Substitutions in a minibinder against RuvA

The target was the Holliday junction branch migration complex subunit RuvA from Oenococcus oeni.

Target sequence: MYDFLTGIIKTIAAGYVGIDVNGIGFRVFTPNPYEYNQNDQTTIFTEQIVRDNQISLYGFKTVKERNLFQKLLNVSGIGPKSALAIIAGGDRDGLIAAVENGKPKYLTKFPGIGNKTAQQIVLDLKGKLGDFSKNIAPMKNLLENSAELDDALAALVALGFSSKEVNKINPKLASLGELTTDAYIQKGLKLLTK

Starting binder sequence: SMYVHIARRYRENAPYMDAFLRRRRERSGGRKPLSLFRRARVAQARFLSVVDAAMADAGGRRREEWEREMEEALDDFVSAIAAL

Computed backbone of the complex, before any changes:
Amino acid sequence: MYDFLTGIIKTIAAGYVGIDVNGIGFRVFTPNPYEYNQNDQTTIFTEQIVRDNQISLYGFKTVKERNLFQKLLNVSGIGPKSALAIIAGGDRDGLIAAVENGKPKYLTKFPGIGNKTAQQIVLDLKGKLGDFSKNIAPMKNLLENSAELDDALAALVALGFSSKEVNKINPKLASLGELTTDAYIQKGLKLLTK
Amino acid sequence: SMYVHIARRYRENAPYMDAFLRRRRERSGGRKPLSLFRRARVAQARFLSVVDAAMADAGGRRREEWEREMEEALDDFVSAIAAL
């Protein structure tokens, strides 16, 4: 219902802010409530959640953060509190990189996100974060290769493929998830001999 | 075929395998037995030999048999270098 609220921050609490809009105080759950300053005028971009006779407002400093929240809520097993915790972690680029490269283990660092939920996040969102991925630094700078992948890349060079060729397929091999060294070499050979 | 392509690239760049094996031996600090490195060399030689035999029989009636033998030899070779 509400797209945004513009008003004065009157309450700062763990998990929410109270924003005064012309005498109406809205309780807005937000990732980082202490990043607001009391008595400042601000605009909060909201998402209204209506579940089981409860109406809650969730709010974000930018439309991009709200859009990410909406996408996270579409994942089975992700509720609003878990989605806030992910956004509050502040590692948006790492989240996007992990999803697009198929690295669910990276996602388990977020509170309340276990292995099953991390796998579901990757499954449901891979390929759907394009609006965010255009601004991402090269993904190899955000995620380290596993020891198995590094060993496989060295083996591919030993088999006679140049470092340039092998480096070109590194992101594609990394996107296959966690494999054994043997499996990475086999996949790499198929890619390099096309 | 994929196997012929791999064998060609390997032969063009054969010193890379020697450097790789040396680095792996140094990394292990001598803890990996020499038999693992010999297995990698034997698997290497077998793979190249099978590919050469298959190429010599090009257009023969044994194409599916050669592809099976090349695949097995490559799998053994990859497995041997992955263990190092």

Nothing here was measured; every structure and every effect on binding is a prediction.

The first candidate combined Arg9Glu, Met17Lys, Phe20Trp and Ser79Arg. Its predicted binding was far weaker than the starting design's, and no reliable complex could be modelled. Binder Arg9 had formed a salt bridge with target Glu165, which glutamate would probably repel. Met17 and Phe20 had rested against target alanines, while Ser79 only grazed target Asp182. No single substitution could be blamed, and none was kept.

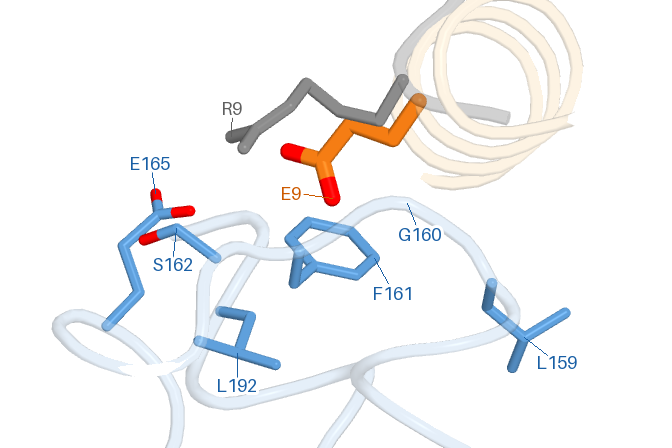
Arg9Glu is overlaid on the earlier pose, with the old side chain gray, the new one orange and target residues, including Phe161 and Glu165, blue. Dashes in these pictures mark polar contacts in a single prediction; the description keeps to bonds found in a majority of the models.

Asp75Gln, in binder helix 4, gave a poorer predicted binder and was dropped. Aspartate had hydrogen bonded to target Gln186, whereas glutamine hardly touched it, and binder Val78 also lost contact with that residue. The shorter, charged side chain was probably better placed to accept the bond.

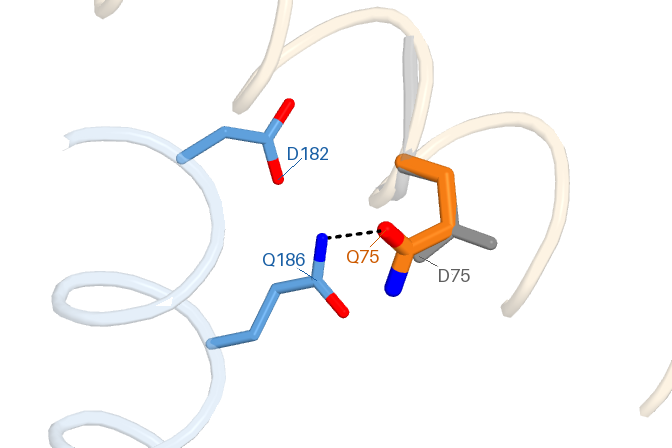
Asp75Gln is shown with target Asp182 and Gln186.

Tyr10Gln, in helix 1, was expected to enhance affinity greatly and became the best design so far. Tyrosine had lain against target Leu159, with a hydrogen bond between their backbones. Glutamine kept the packing and bonded to the backbone of target Ala158 and Leu159, while binder Arg9 and Tyr16 gained packing against target Gly160. A flexible amide suits exposed backbone and may have let the binder settle closer.

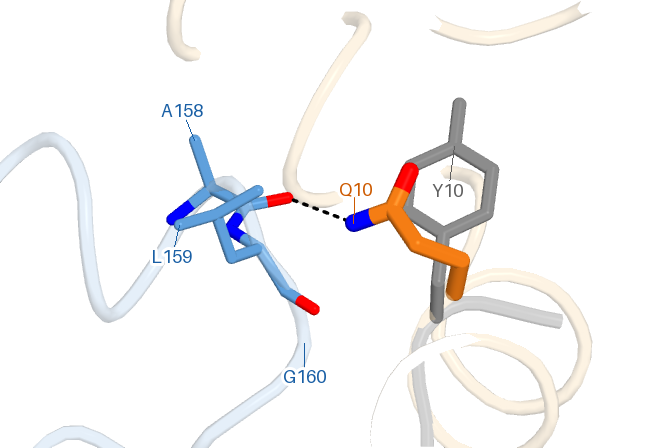
Tyr10Gln is shown with target Ala158, Leu159 and Gly160.

With Gln10 in place, the next candidate added Phe20Leu, Arg27Lys, Asp75Lys and Phe77Arg. Predicted binding was much weaker, with no dependable binding geometry. The substitutions disturbed the binder's cover over the target's alanines, a salt bridge to its Asp151, the bond to its Gln186 and packing on its Leu159. Charged Arg77 beside that leucine was plausibly costly, but was never tested alone.

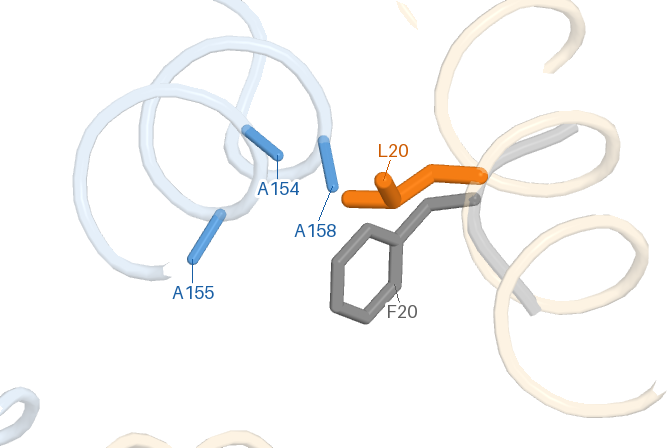
Phe20Leu is overlaid on the earlier pose beside target Ala154, Ala155 and Ala158.

Phe20Asn, in helix 2, made a far poorer predicted binder that could not be placed with confidence. The phenyl ring had covered target Ala154, Ala155 and Ala158. Such small side chains leave a shallow nonpolar patch on a helix, which a short, polar asparagine probably could not cover.

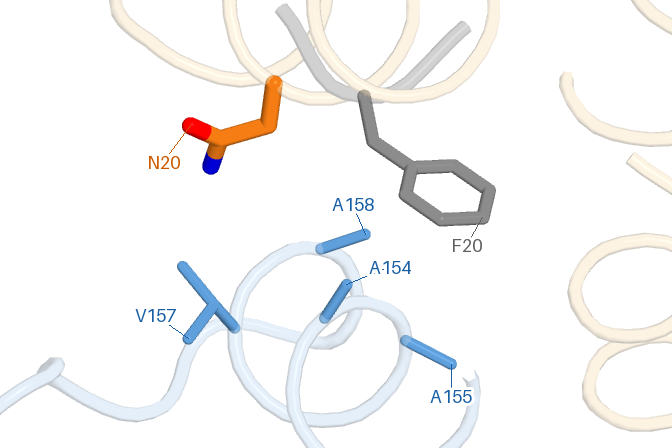
Phe20Asn appears with target Ala154, Ala155, Val157 and Ala158.

Arg9Tyr was expected to reduce affinity sharply, and it yielded no trustworthy complex. Arginine had stretched along the target loop at Gly160 and Phe161 and paired with target Glu165. Tyrosine offers a packing surface but no positive charge, so the lost salt bridge was a likely cause.

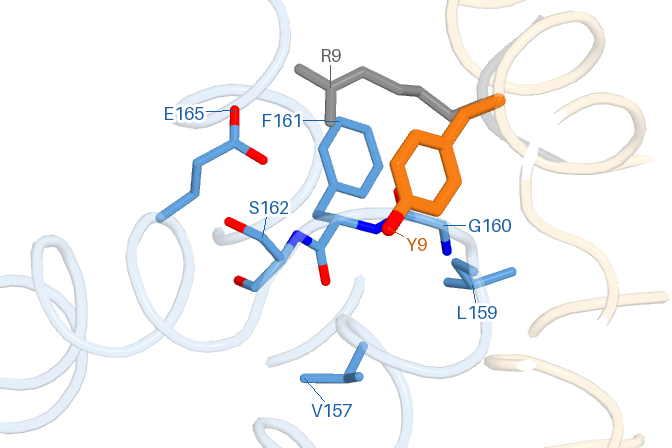
Arg9Tyr is overlaid on the earlier pose near target Gly160, Phe161 and Glu165.

His5Glu, in helix 1, left predicted binding about the same and was not adopted. Both side chains rested on target Thr193, although binder Tyr16 lost its contact with target Ala158. Packing against this threonine apparently did not require a ring.

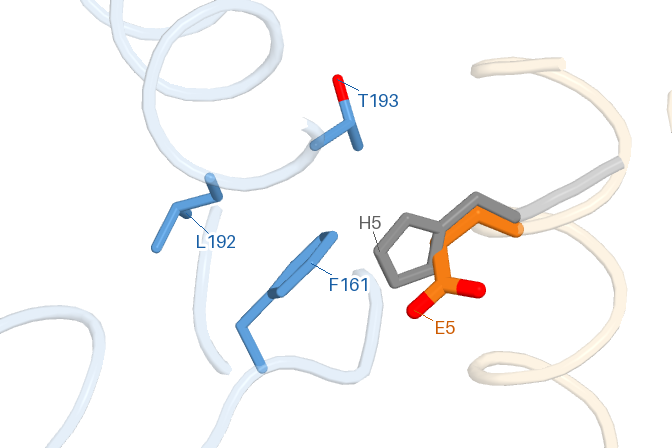
His5Glu is shown with target Phe161, Leu192 and Thr193.

Together, His5Tyr, Tyr16Lys, Phe20Ala and Ile81Thr made predicted binding far weaker and left the binder's placement uncertain. The original residues had touched target Thr193 and much of the target stretch from Ala154 to Gly160. Losing the Phe20 ring was a reasonable suspect, given Phe20Asn, but the other substitutions could have contributed.

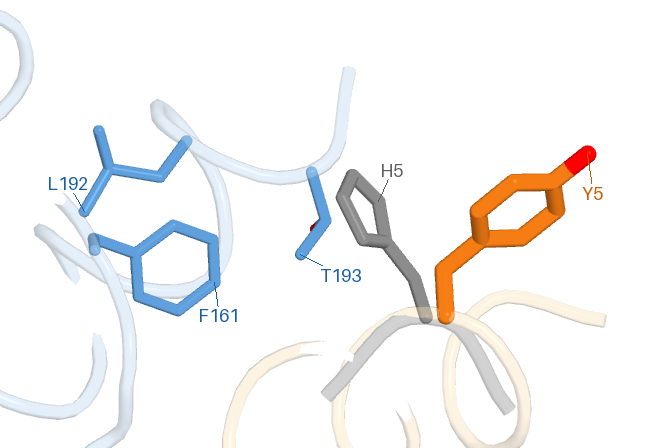
His5Tyr is overlaid on the earlier pose near target Phe161, Leu192 and Thr193.

A candidate carrying Gln10Leu, Tyr16Asn, Gln44Glu and Ile81Leu was a better predicted binder, and all four passed into the best design so far. Binder Leu10 packed against target Leu159 and bonded to it backbone to backbone, giving up the bond to target Ala158. Asn16 still touched that alanine but exchanged tyrosine's packing on target Val157 and Gly160 for a hydrogen bond to the valine's backbone. Leu81 kept contact with target Leu159 but not Ala155, and position 44, in helix 3, had no lasting target contact before or after. The new hydrogen bond may have helped, but the gain could be credited only to the group.

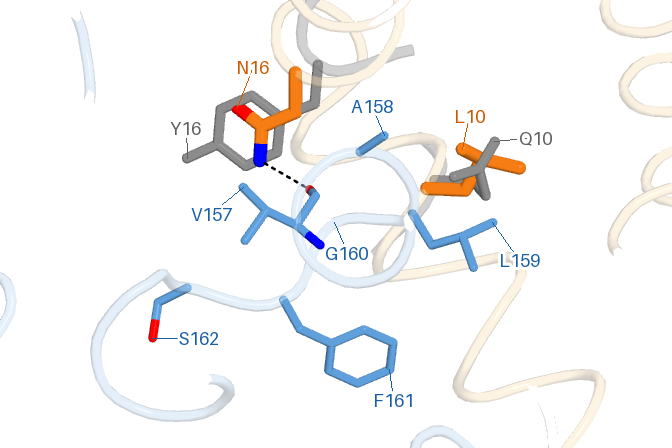
Tyr16Asn and Gln10Leu are shown along the target from Val157 to Ser162.

On this new background, Arg63Glu made no appreciable difference to predicted affinity and was not retained. Neither side chain at this helix 4 position engaged the target steadily, which probably explains why reversing the charge mattered so little.

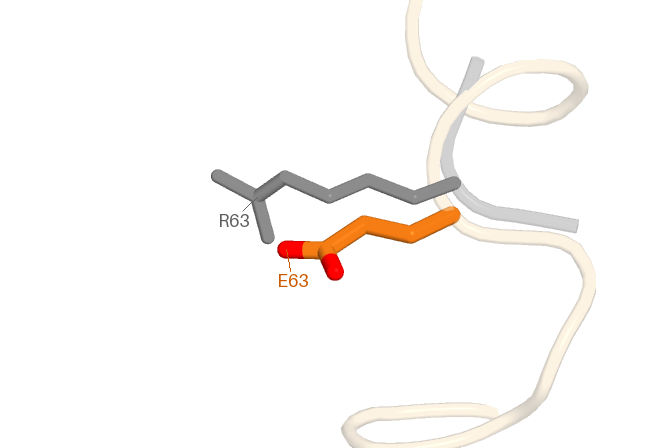
Arg63Glu is shown with no target residue near enough to draw.

Leu10Tyr, Asn13Ser, Phe20Leu and Ala82Asp together produced a much poorer predicted binder, with no convincing complex. Binder Asn13 had bonded to the backbone of target Gly160, and Ala82 had sat against target Thr181 and Asp182, where an aspartate could be repelled. The candidate also shrank residue 20 and restored the tyrosine whose replacement had helped earlier, leaving several possible causes.

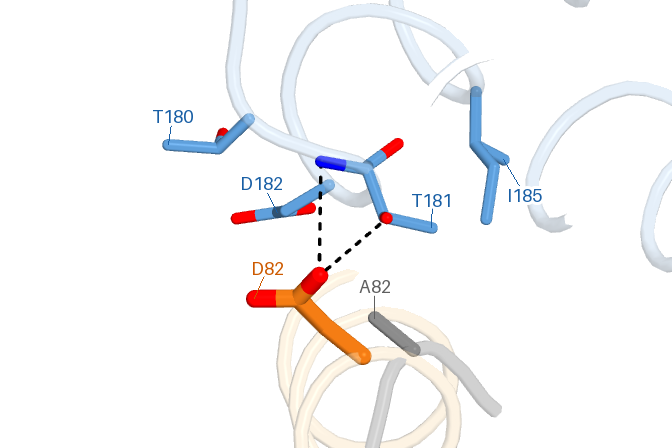
Ala82Asp appears with target Thr180, Thr181, Asp182 and Ile185.

With Ile6Thr, predicted binding was essentially unchanged, so isoleucine stayed. It had packed from helix 1 against target Leu189 and Thr193, which the smaller threonine only brushed, along with target Leu159 and Phe161. Binder Met2 gained contact with target Leu189, perhaps compensating for the looser fit.

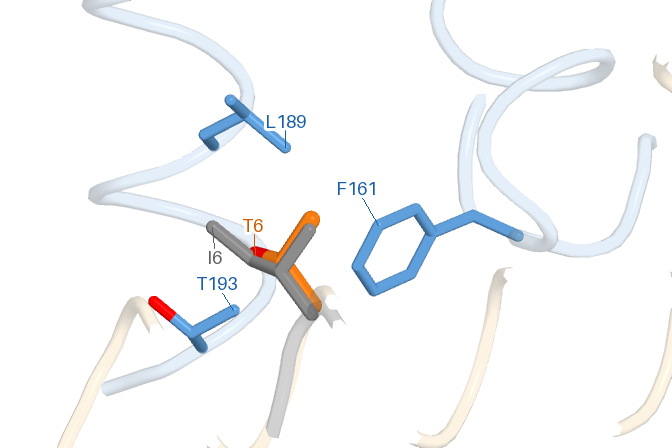
Ile6Thr is shown with target Phe161, Leu189 and Thr193.

Leu10Phe was expected neither to enhance nor to reduce affinity, and leucine was kept. Phenylalanine preserved the packing and backbone bond with target Leu159. Binder Arg9 gained a bond to the backbone of target Gly160 and Asn16 gained packing on target Val157, while Met2 and Met17 lost contact with target Lys190 and Ala158, respectively. Since a ring was tolerated, bulk alone seemed unlikely to explain tyrosine's earlier showing; its hydroxyl or its different neighbours may have mattered.

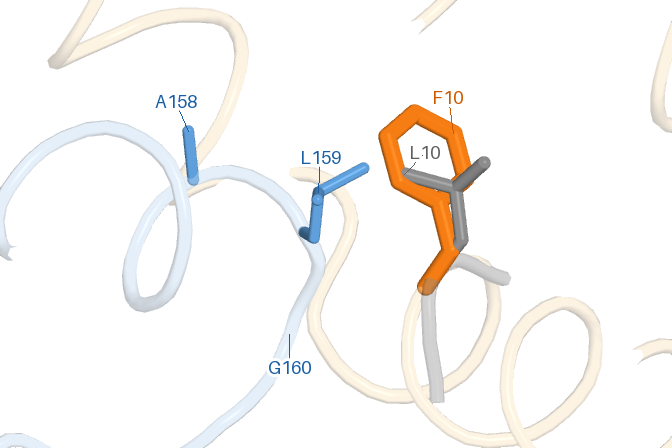
Leu10Phe appears with target Ala158, Leu159 and Gly160.

Arg9Phe made predicted binding far weaker, and no reliable arrangement with the target emerged. Like tyrosine, phenylalanine could not replace the salt bridge to target Glu165. Both results suggested that this site needed arginine's charge, its flexible reach, or both.

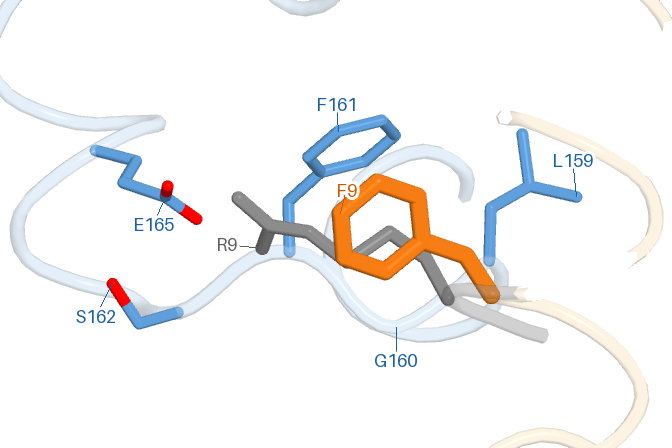
Arg9Phe is shown near target Gly160, Phe161 and Glu165.

The combination of Met2Val, His5Phe, Phe20Leu and Ala82Val was expected to reduce affinity greatly, and its binding geometry was unresolved. Binder Met2 and His5 had met the target around Thr193, Phe20 had covered the alanine patch, and Ala82 had adjoined target Thr181 and Asp182. Every candidate containing Phe20Leu fared badly, although that substitution was never isolated.

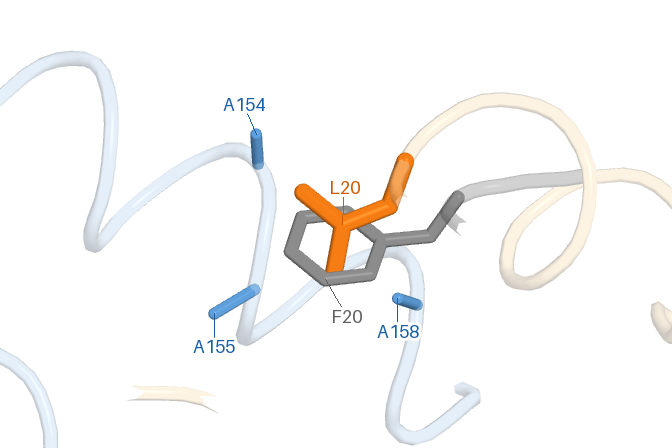
Phe20Leu is shown with target Ala154, Ala155 and Ala158.

The best design overall carried Tyr10Leu, Tyr16Asn, Gln44Glu and Ile81Leu relative to the start. Its predicted binding was far stronger than the starting design's, and its interface was modelled with confidence.

Final binder sequence: SMYVHIARRLRENAPNMDAFLRRRRERSGGRKPLSLFRRARVAEARFLSVVDAAMADAGGRRREEWEREMEEALDDFVSALAAL

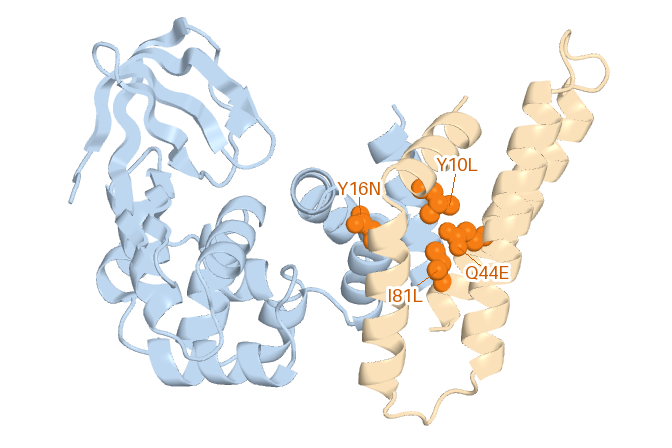
The final complex is shown with the target pale blue, the binder pale orange and the side chains that differ from the start as orange spheres.

For this target, the predictions favored a binder with a large nonpolar ring, Phe20, over the target's Ala154, Ala155 and Ala158, a long positive side chain, Arg9, reaching its Glu165, and a short acceptor, Asp75, facing its Gln186. They also favored backbone hydrogen bonds along the target from Val157 to Gly160, supplied by binder positions 10, 13 and 16. At position 10, glutamine far outdid tyrosine, and leucine and phenylalanine served about equally in the later design. Binder Arg24 and Arg27 paired with target Asp151, and nonpolar helix 4 residues covered target Leu159, Ile185 and Leu189, though none was tested alone. Binder positions 5, 6 and 63 tolerated the single substitutions tried. The predictions argued against an aromatic residue at position 9, a small polar one at position 20 and glutamine at position 75.